User: The target is a DUF4358 domain-containing protein from Turicibacter: MKKIKLLMMTLLITVLAVGCSKGSEQGGETGETSPKQIITKIQETLSKAYDMPLEDGVLSGYFLTDMTNEEEMLMYEGIFNSEDIKSGYILQPMMNVKSELIIVAEAKDAESTENIKASYEKVLSDQDEMWSRYLPDQYELVKANKIQTQGNYVLYVTSEQVEEIVKVFEEQVK

The starting binder is a nanobody: QVQLVESGGGLVQAEGSLRLSCLVSGDTSNWFWIGWYRQAPGKQREFVARINVIDFTRYADSVRGRFTISKDNSKKTLYLQMGSLQPEDTAVYYCRLDSARGYWGQGTQVTVSS

Computed backbone of the complex, before any changes:
């Protein structure tokens, strides 16, 4: 454990130390953190937990929505403002009897971060109203929802795997 | 595969009413929301109303109180009852089944004259 942790911490420190004079983020080709990277890690976590494969980058039986795609986001009109979102993804099961819903967004700035949090509260309110009248076991997942912010990244998670997904998010955004 | 066929469009005078229908055929086992969208000349397509498998509804602010979405599962038909129509409601109205692909109908023209 100590040697493995030191090796993992050394690799993380080496990546963080290179090119960072004041904590600035590196540019796009260097494996820099992004909502795409985060949602990919979340899907890998769910793939293992649910014993379900990824097919063309999407967990089998799920929809993956690109939050910067206007047509894909038509159903969220009035909830999200596209001007707040630098990048983001919505992961939800195809099955209409599952309440699982995972959103990872990078805001354009701190004000946009607060706006995305407000958007997530609107989503949660709609989910609470709907699932409280539909399926009790799925409603328990909605009640255990977590919304977390780290820097300009904002996570919304309703899932049986909520604790592991939060852990992945925290690890990826450090 | 899924097919959506809209009908019921036409010419109507302001303050009039129309009822649009959308006949849904094919495999719909994975859908959760179905709805209406519209595109006025020279404008982007916009959301109008949607209904889900448990009859929750959502409306655009511009139509709330004037339009009513409903469905009849036995007829595989989605409806849009439009009342108090105004010239600004003139558009092609599209039915959409919200899935990963998003299936669209061909559209039906609604024209509201003053």
């Amino acid at each position: 454990m100590k040697k493995i942790k030191l090796l993992m911490m050394t690799l993380l420190i080496t990546v963080l130390a290179v090119g960072c004079s004041k904590g600035s983020e590196q540019g796009g080709e260097t494996g820099e953190t992004s909502p795409k990277q985060i949602i990919t890690k979340i899907q890998e976590t769910l793939s293992k937990a649910y014993d379900m494969p990824l097919e063309d980058g999407v967990l089998s039986g799920y929809f993956l929505t690109d939050m910067t795609n206007e047509e894909e986001m038509l159903m969220y009109e009035g909830i999200f403002n596209s001007e707040d979102i630098k990048s983001g993804y919505i992961l939800q099961p195809m099955m209409n009897v599952k309440s699982e819903l995972i959103i990872v967004a990078e805001a354009k700035d701190a004000e946009s971060t607060e706006n995305i949090k407000a958007s997530y509260e609107k989503v949660l309110s709609d989910q609470d109203e709907m699932w409280s009248r539909y399926l009790p076991d799925q409603y328990e997942l909605v009640k255990a929802n977590k919304i977390q912010t780290q820097g300009n990244y904002v996570l919304y998670v309703t899932s049986e795997q909520v604790e592991e997904i939060v852990k992945v998010f925290e690890e990826q955004v450090k | 595969q899924v097919q959506l066929v809209e009908s019921g469009g036409g010419l109507v005078q302001a303050e009039g009413s129309l009822r649009l229908s959308c006949l849904v055929s094919g495999d719909t086992s994975n859908w959760f929301w179905i709805g209406w969208y519209r595109q006025a000349p020279g404008k982007q397509r916009e959301f109008v109303a949607r209904i889900n498998v448990i009859d929750f509804t959502r409306y655009a602010d511009s139509v709330r109180g004037r339009f009513t979405i409903s469905k009849d599962n036995s007829k595989k038909t989605l409806y849009l009852q439009m009342g108090s129509l105004q010239p600004e409601d003139t558009a092609v109205y599209y039915c959409r089944l919200d899935s990963a692909r998003g299936y669209w109908g061909q559209g039906t023209q609604v024209t509201v004259s003053s």

Where do they meet?

Model: Every structure and outcome here is predicted, and none rests on measurement. Numbering is sequential along each chain, not by antibody convention.

Binder Phe32, Ile54 and Phe56 gather around Met130 on a target helix, whose Asp126 and Glu129 pair with binder Arg58. Binder Trp33 and Arg50 meet Met75 in a target loop. The framework covers target Glu71, Leu74 and Glu77, and CDR3 reaches target Phe63.

User: The first step is p.Ile54Phe/p.Arg58Asn. Binder Ile54 lies against target Met130 and Tyr134, and Arg58 makes those salt bridges. In which direction does this push binding?

Model: Downward, by prediction, with no reliable pose. Phenylalanine may crowd the helix and asparagine lacks the charge, but their effects cannot be separated. The start remains the incumbent, the design each step builds on until another beats it.

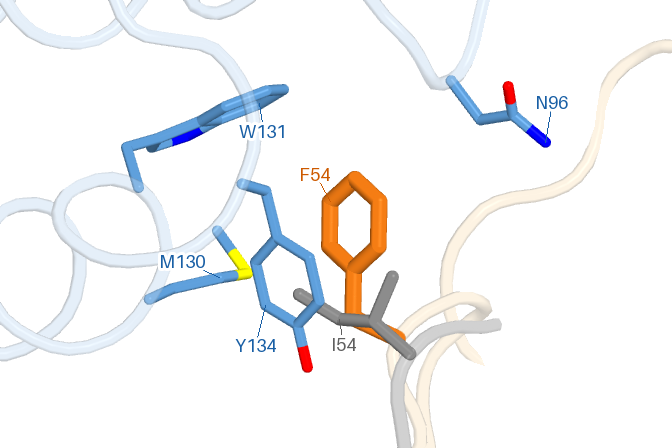
The p.Ile54Phe change, old side chain gray and new orange, with target Met130 and Tyr134 in blue. Dashes in these pictures mark polar contacts in a single prediction; the text counts only contacts that most of the models share.

User: Binder Phe32 contacts target Asn96 and Met130, while binder Arg96 grazes target Glu71. Is p.Phe32Tyr/p.Arg96Glu a downgrade?

Model: Yes, a predicted downgrade, with uncertain placement. The added hydroxyl may be awkward to bury, or the glutamate may repel target Glu71.

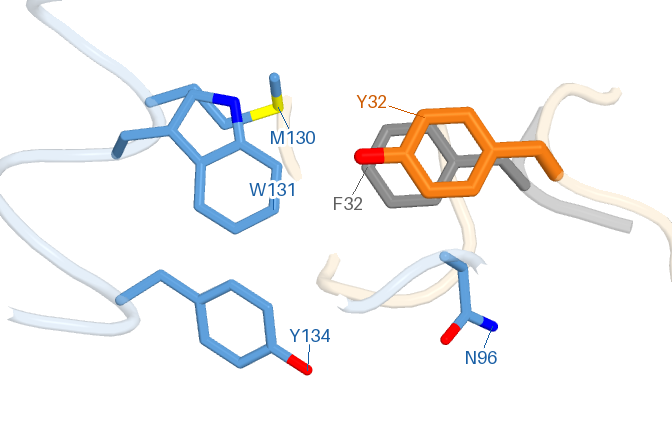
The p.Phe32Tyr change beside target Asn96 and Met130.

User: Binder Phe56 rests on target Glu129, Met130 and Arg133, and binder Ala100 on target Phe63. Would p.Phe56Trp/p.Ala100Arg lose grip?

Model: Yes, its grip is expected to loosen. No dependable pose emerges; either larger side chain might fit poorly.

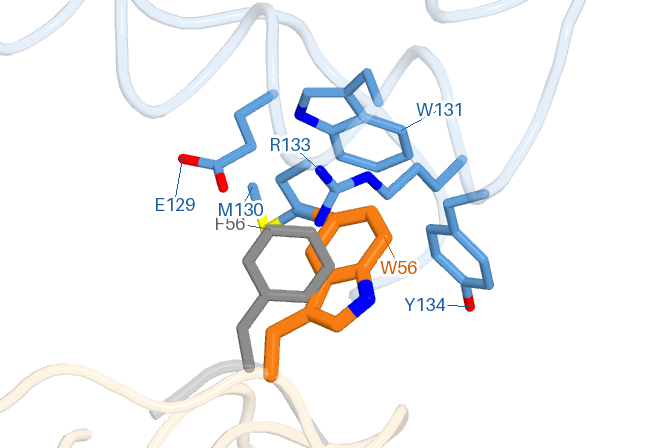
The p.Phe56Trp change with target Glu129, Met130 and Arg133.

User: In p.Val53Ala/p.Phe56Trp, that tryptophan comes with trimming binder Val53, which brushes target Asn96 and Tyr134. Which binds more tightly, variant or incumbent?

Model: The incumbent, as modelled; the variant's position is unresolved. Tryptophan appears in two losses, which casts suspicion on its bulk without isolating it.

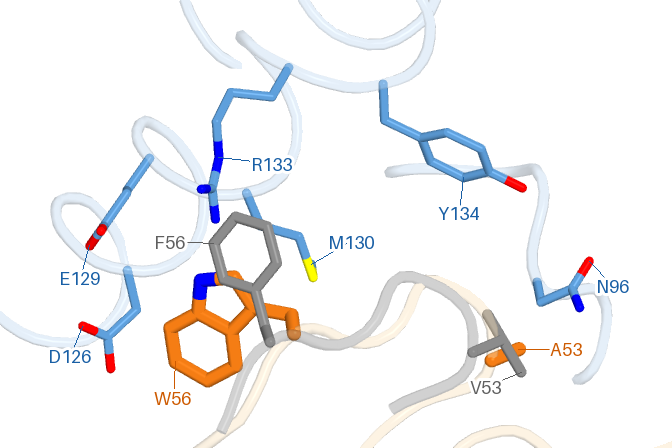
The p.Val53Ala/p.Phe56Trp changes near target Asn96, Met130 and Tyr134.

User: Binder Ser29 has no stable contact, whereas Ile54 touches target Met130 and Tyr134. What's the verdict on p.Ser29Phe/p.Ile54Val?

Model: Unfavorable: weaker predicted binding, without a trustworthy pose. Valine may cover less of that hydrophobic patch, though the new phenylalanine could also be responsible.

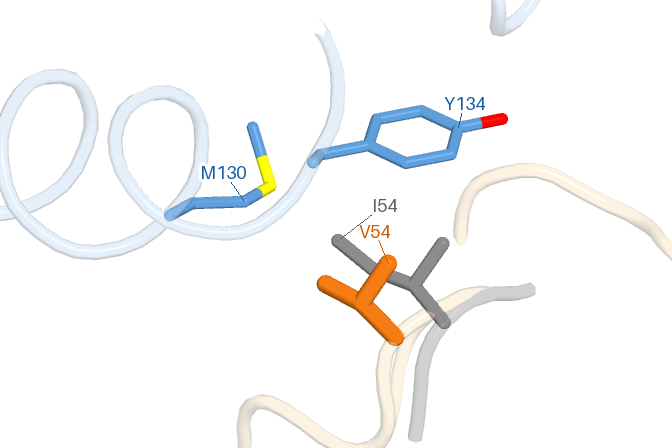
The p.Ile54Val change beside target Met130 and Tyr134.

User: How does p.Ile54Phe/p.Ala100Phe rank against the incumbent? It alters the same isoleucine and the alanine on target Phe63.

Model: The incumbent is predicted to bind more strongly, and the variant cannot be placed reliably. Every replacement of binder Ile54 so far accompanies a loss, suggesting a shape preference, but each has a companion change.

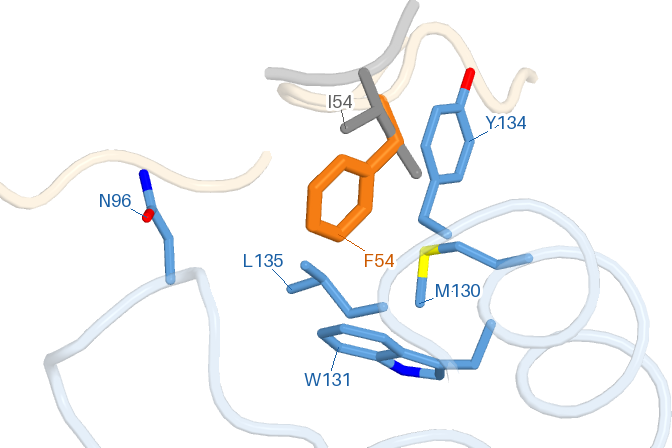
The p.Ile54Phe change with target Met130, Trp131 and Tyr134.

User: Binder Trp31 hydrogen-bonds through its backbone to target Asn96, and Ala100 touches target Phe63. Which way does p.Trp31His/p.Ala100Trp push binding?

Model: Nowhere; the prediction stays put, as does the incumbent. Binder Trp100 reaches target Phe63 and Leu64, but His31 only skims target Asn96, and binder Trp104 loses its hydrogen bond to target Glu71. Gains and losses may cancel.

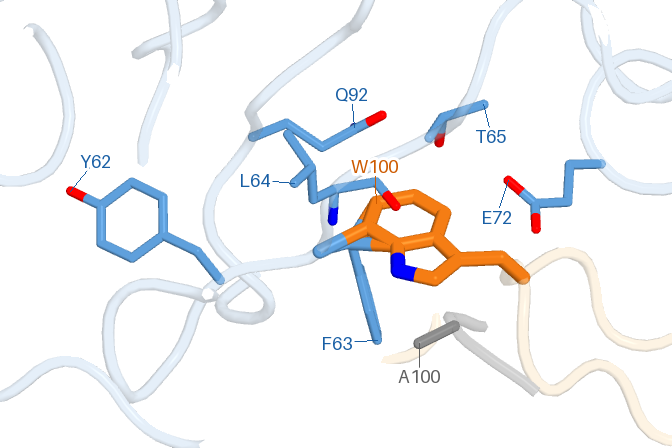
The p.Ala100Trp change near target Phe63 and Leu64.

User: Is p.Arg58His/p.Ala100Val a downgrade? It replaces the arginine bridging target Asp126 and Glu129, plus that same alanine.

Model: No, essentially a lateral move in the predictions, and it is not kept. Binder Val100 still meets target Phe63, while His58 has no lasting contact. Those salt bridges may therefore be dispensable, unless valine compensates.

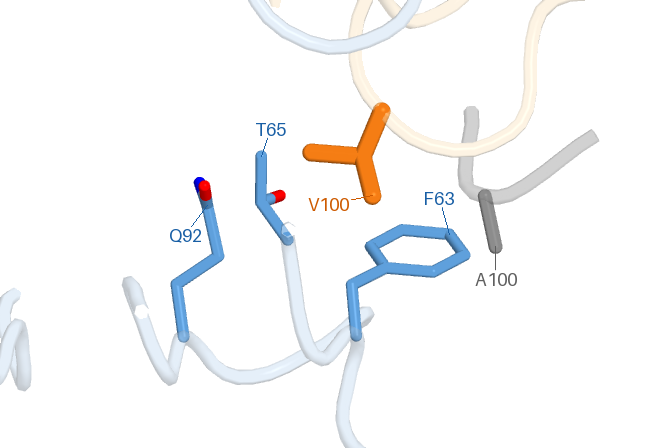
The p.Ala100Val change near target Phe63 and Thr65.

User: Binder Arg50 lies on target Met75 and hydrogen-bonds to the backbone there and at Leu74. Would p.Arg50His/p.Arg58Lys, which also replaces the bridging arginine, lose grip?

Model: No, its modelled grip tightens, making it the incumbent. Binder His50 touches target Met75 without those hydrogen bonds, Lys58 bridges only to target Asp126, and binder Trp104 gains packing against target Glu71. Perhaps the methionine prefers a smaller, mostly uncharged neighbor.

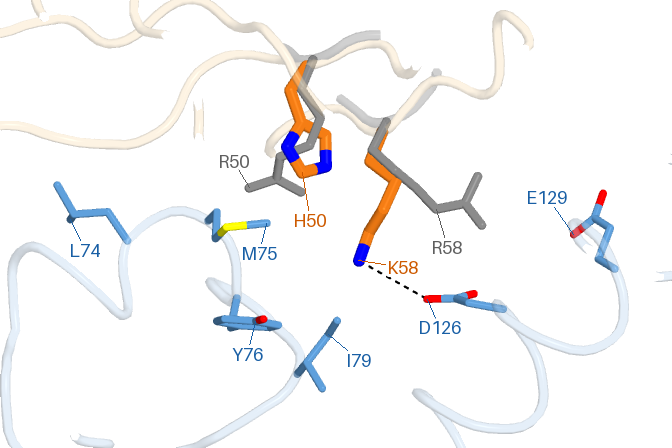
The p.Arg50His/p.Arg58Lys changes with target Met75 and Asp126.

User: Binder Phe56 still contacts target Glu129, Met130 and Arg133, and binder Arg96 skims target Glu71. Which binds more tightly, p.Phe56Tyr/p.Arg96Gln or the incumbent?

Model: The incumbent, by prediction. Binder Tyr56 hydrogen-bonds to target Asp126 and Glu129, but Gln96 makes no steady contact, and CDR3 loses some packing on target Phe63 and Met75. The new polar bonds may not repay those losses.

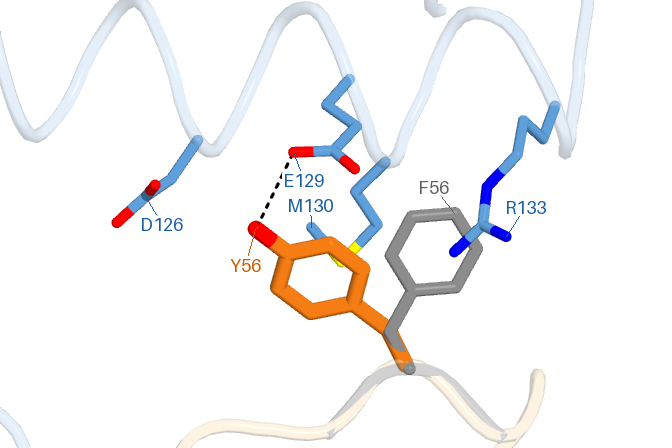
The p.Phe56Tyr change near target Asp126 and Glu129, with the old binder overlaid on the new pose.

User: Binder Val53 now leans on target Asn96. What's the verdict on p.Val53Ala alone?

Model: Unfavorable: weaker computed binding. Alanine still touches target Asn96, so the contacts don't explain it; valine's branch may fill the space better.

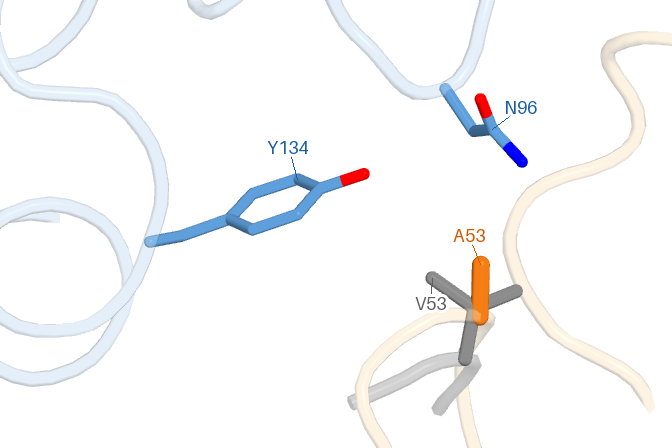
The p.Val53Ala change with target Asn96 and Tyr134.

User: Binder Phe32 sits among target Asn96, Met130 and Tyr134. Rank p.Phe32Leu against the incumbent.

Model: The incumbent is expected to bind more strongly. Leucine keeps only target Asn96, and binder Phe47 loses its backbone hydrogen bond to target Glu77. The plain aromatic ring probably spans this patch better.

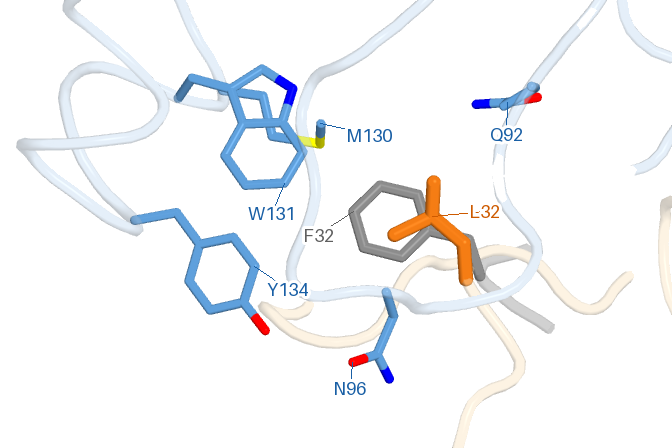
The p.Phe32Leu change among target Asn96, Met130 and Tyr134.

User: Binder Asn52 hardly reaches target Met130. In which direction does p.Asn52Ile push binding?

Model: Sharply downward in the prediction, leaving no credible pose. So slight a contact cannot explain that; asparagine may support the shape of CDR2.

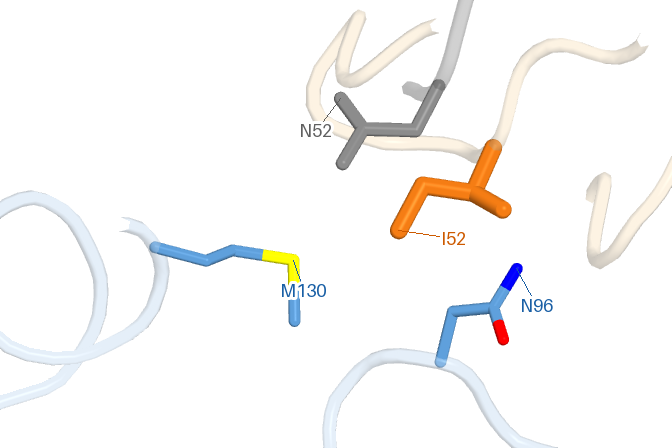
The p.Asn52Ile change near target Asn96 and Met130.

User: Should p.Ala100Ser, at the contact with target Phe63, count as a downgrade?

Model: No, a predicted lateral move, so the incumbent stays. Serine touches target Thr65 instead, suggesting some latitude here.

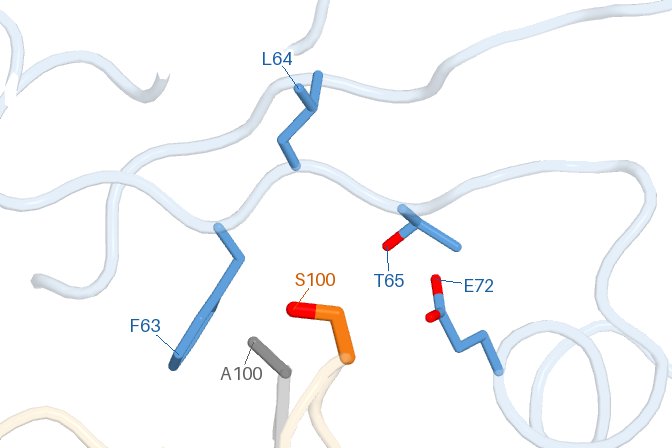
The p.Ala100Ser change beside target Phe63 and Thr65.

User: Binder Lys58 pairs with target Asp126. Would the reversion p.Lys58Arg lose grip?

Model: No, its predicted grip tightens, and it becomes the incumbent. Arginine now hydrogen-bonds to the backbone of target Met75 and Glu77 and lies against Ile79, probably helped by its broad guanidinium group. Only p.Arg50His now differs from the start, so that change accounts for the net gain.

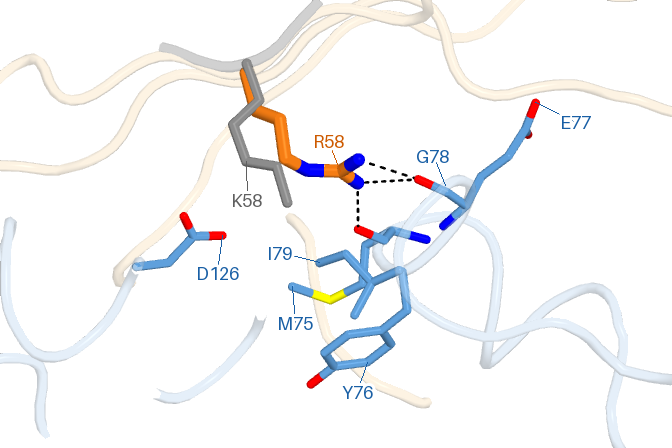
The p.Lys58Arg change with target Met75, Glu77 and Ile79.

User: Binder Trp33 now contacts target Met75 and Met130, while His50 just grazes target Met75. Which binds more tightly, p.Trp33Phe/p.His50Leu or the incumbent?

Model: The variant, as modelled, and it takes over. Binder Phe33 retains both methionines, and Leu50 settles against target Met75. Binder Arg58 and Arg96 gain salt bridges to target Asp126 and Glu71 respectively, though some other contacts go. Compact hydrophobic side chains plausibly suit the methionines, but neither change earns credit alone.

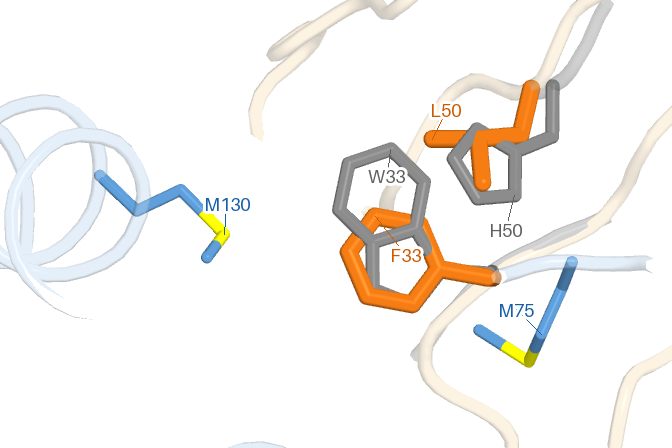
The p.Trp33Phe/p.His50Leu changes with target Met75 and Met130.

User: Binder Phe56 now lies along target Asp126, Glu129 and Met130, and binder Asp98 brushes target Phe63 and Met75. What's the verdict on p.Phe56Arg/p.Asp98Tyr?

Model: Very unfavorable: far weaker predicted binding, with no settled pose. Despite the nearby acids, arginine may not replace the ring's packing, or tyrosine may disturb CDR3.

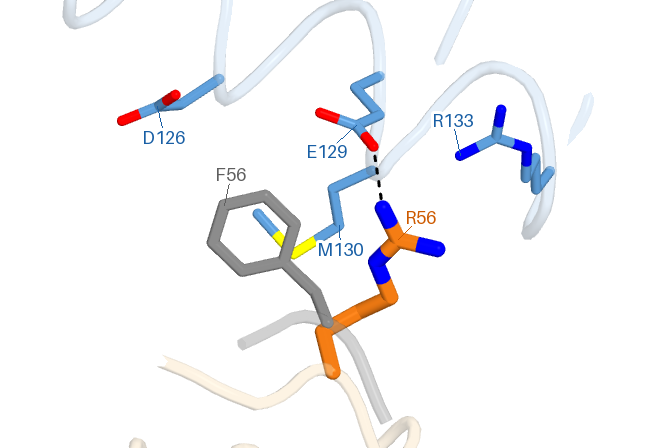
The p.Phe56Arg change near target Asp126, Glu129 and Met130.

User: Binder Asp55 lightly touches target Arg133. Rank p.Asp55Tyr/p.Asp98Leu, which also replaces the aspartate near target Phe63 and Met75, against the incumbent.

Model: The incumbent is predicted to bind far more strongly, and the variant's contacts are uncertain. Both variants lacking binder Asp98 fare badly, hinting at a structural role without proving one.

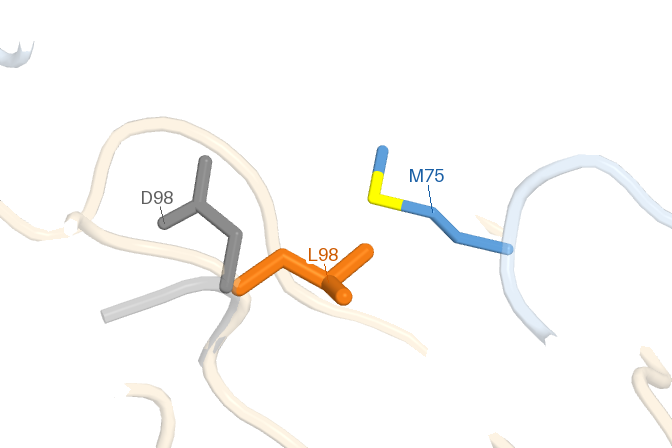
The p.Asp98Leu change near target Met75, with the variant overlaid on the earlier design's pose.

User: Which design is best overall?

Model: The one carrying p.Trp33Phe/p.Arg50Leu relative to the start, with a confidently modelled interface and far better predicted binding: QVQLVESGGGLVQAEGSLRLSCLVSGDTSNWFFIGWYRQAPGKQREFVALINVIDFTRYADSVRGRFTISKDNSKKTLYLQMGSLQPEDTAVYYCRLDSARGYWGQGTQVTVSS

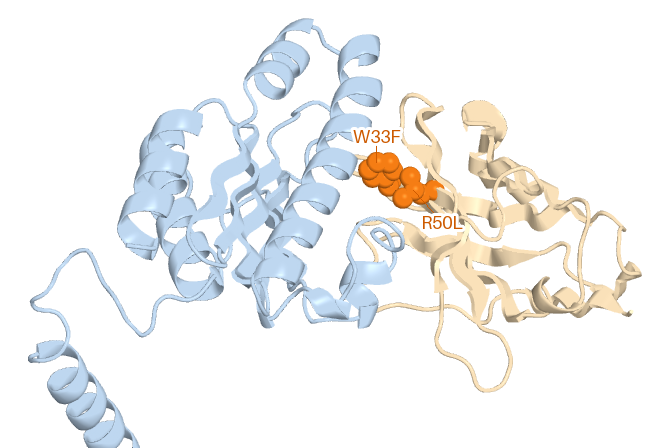
The final complex, target pale blue and binder pale orange, with the p.Trp33Phe/p.Arg50Leu side chains as orange spheres.

User: What does this target want from a binder?

Model: The predictions favor hydrophobic cover for target Met75 and Met130: phenylalanines at binder positions 32, 33 and 56, with aliphatic Leu50 and Ile54, and Val53 alongside. They prefer arginine to lysine at binder position 58, where it reaches target Asp126 and the Met75 backbone. The binder's Tyr37, Phe47 and Trp104 hold the target stretch from Glu71 to Glu77, aided by binder Arg96.

Binder position 100 accepts several side chains without evident gain. The predictions argue against arginine at binder position 50, leucine at 32, alanine at 53 and especially isoleucine at 52. On weaker evidence from paired changes, they also discourage replacing binder Ile54, Phe56 or Asp98, however little that aspartate touches the target.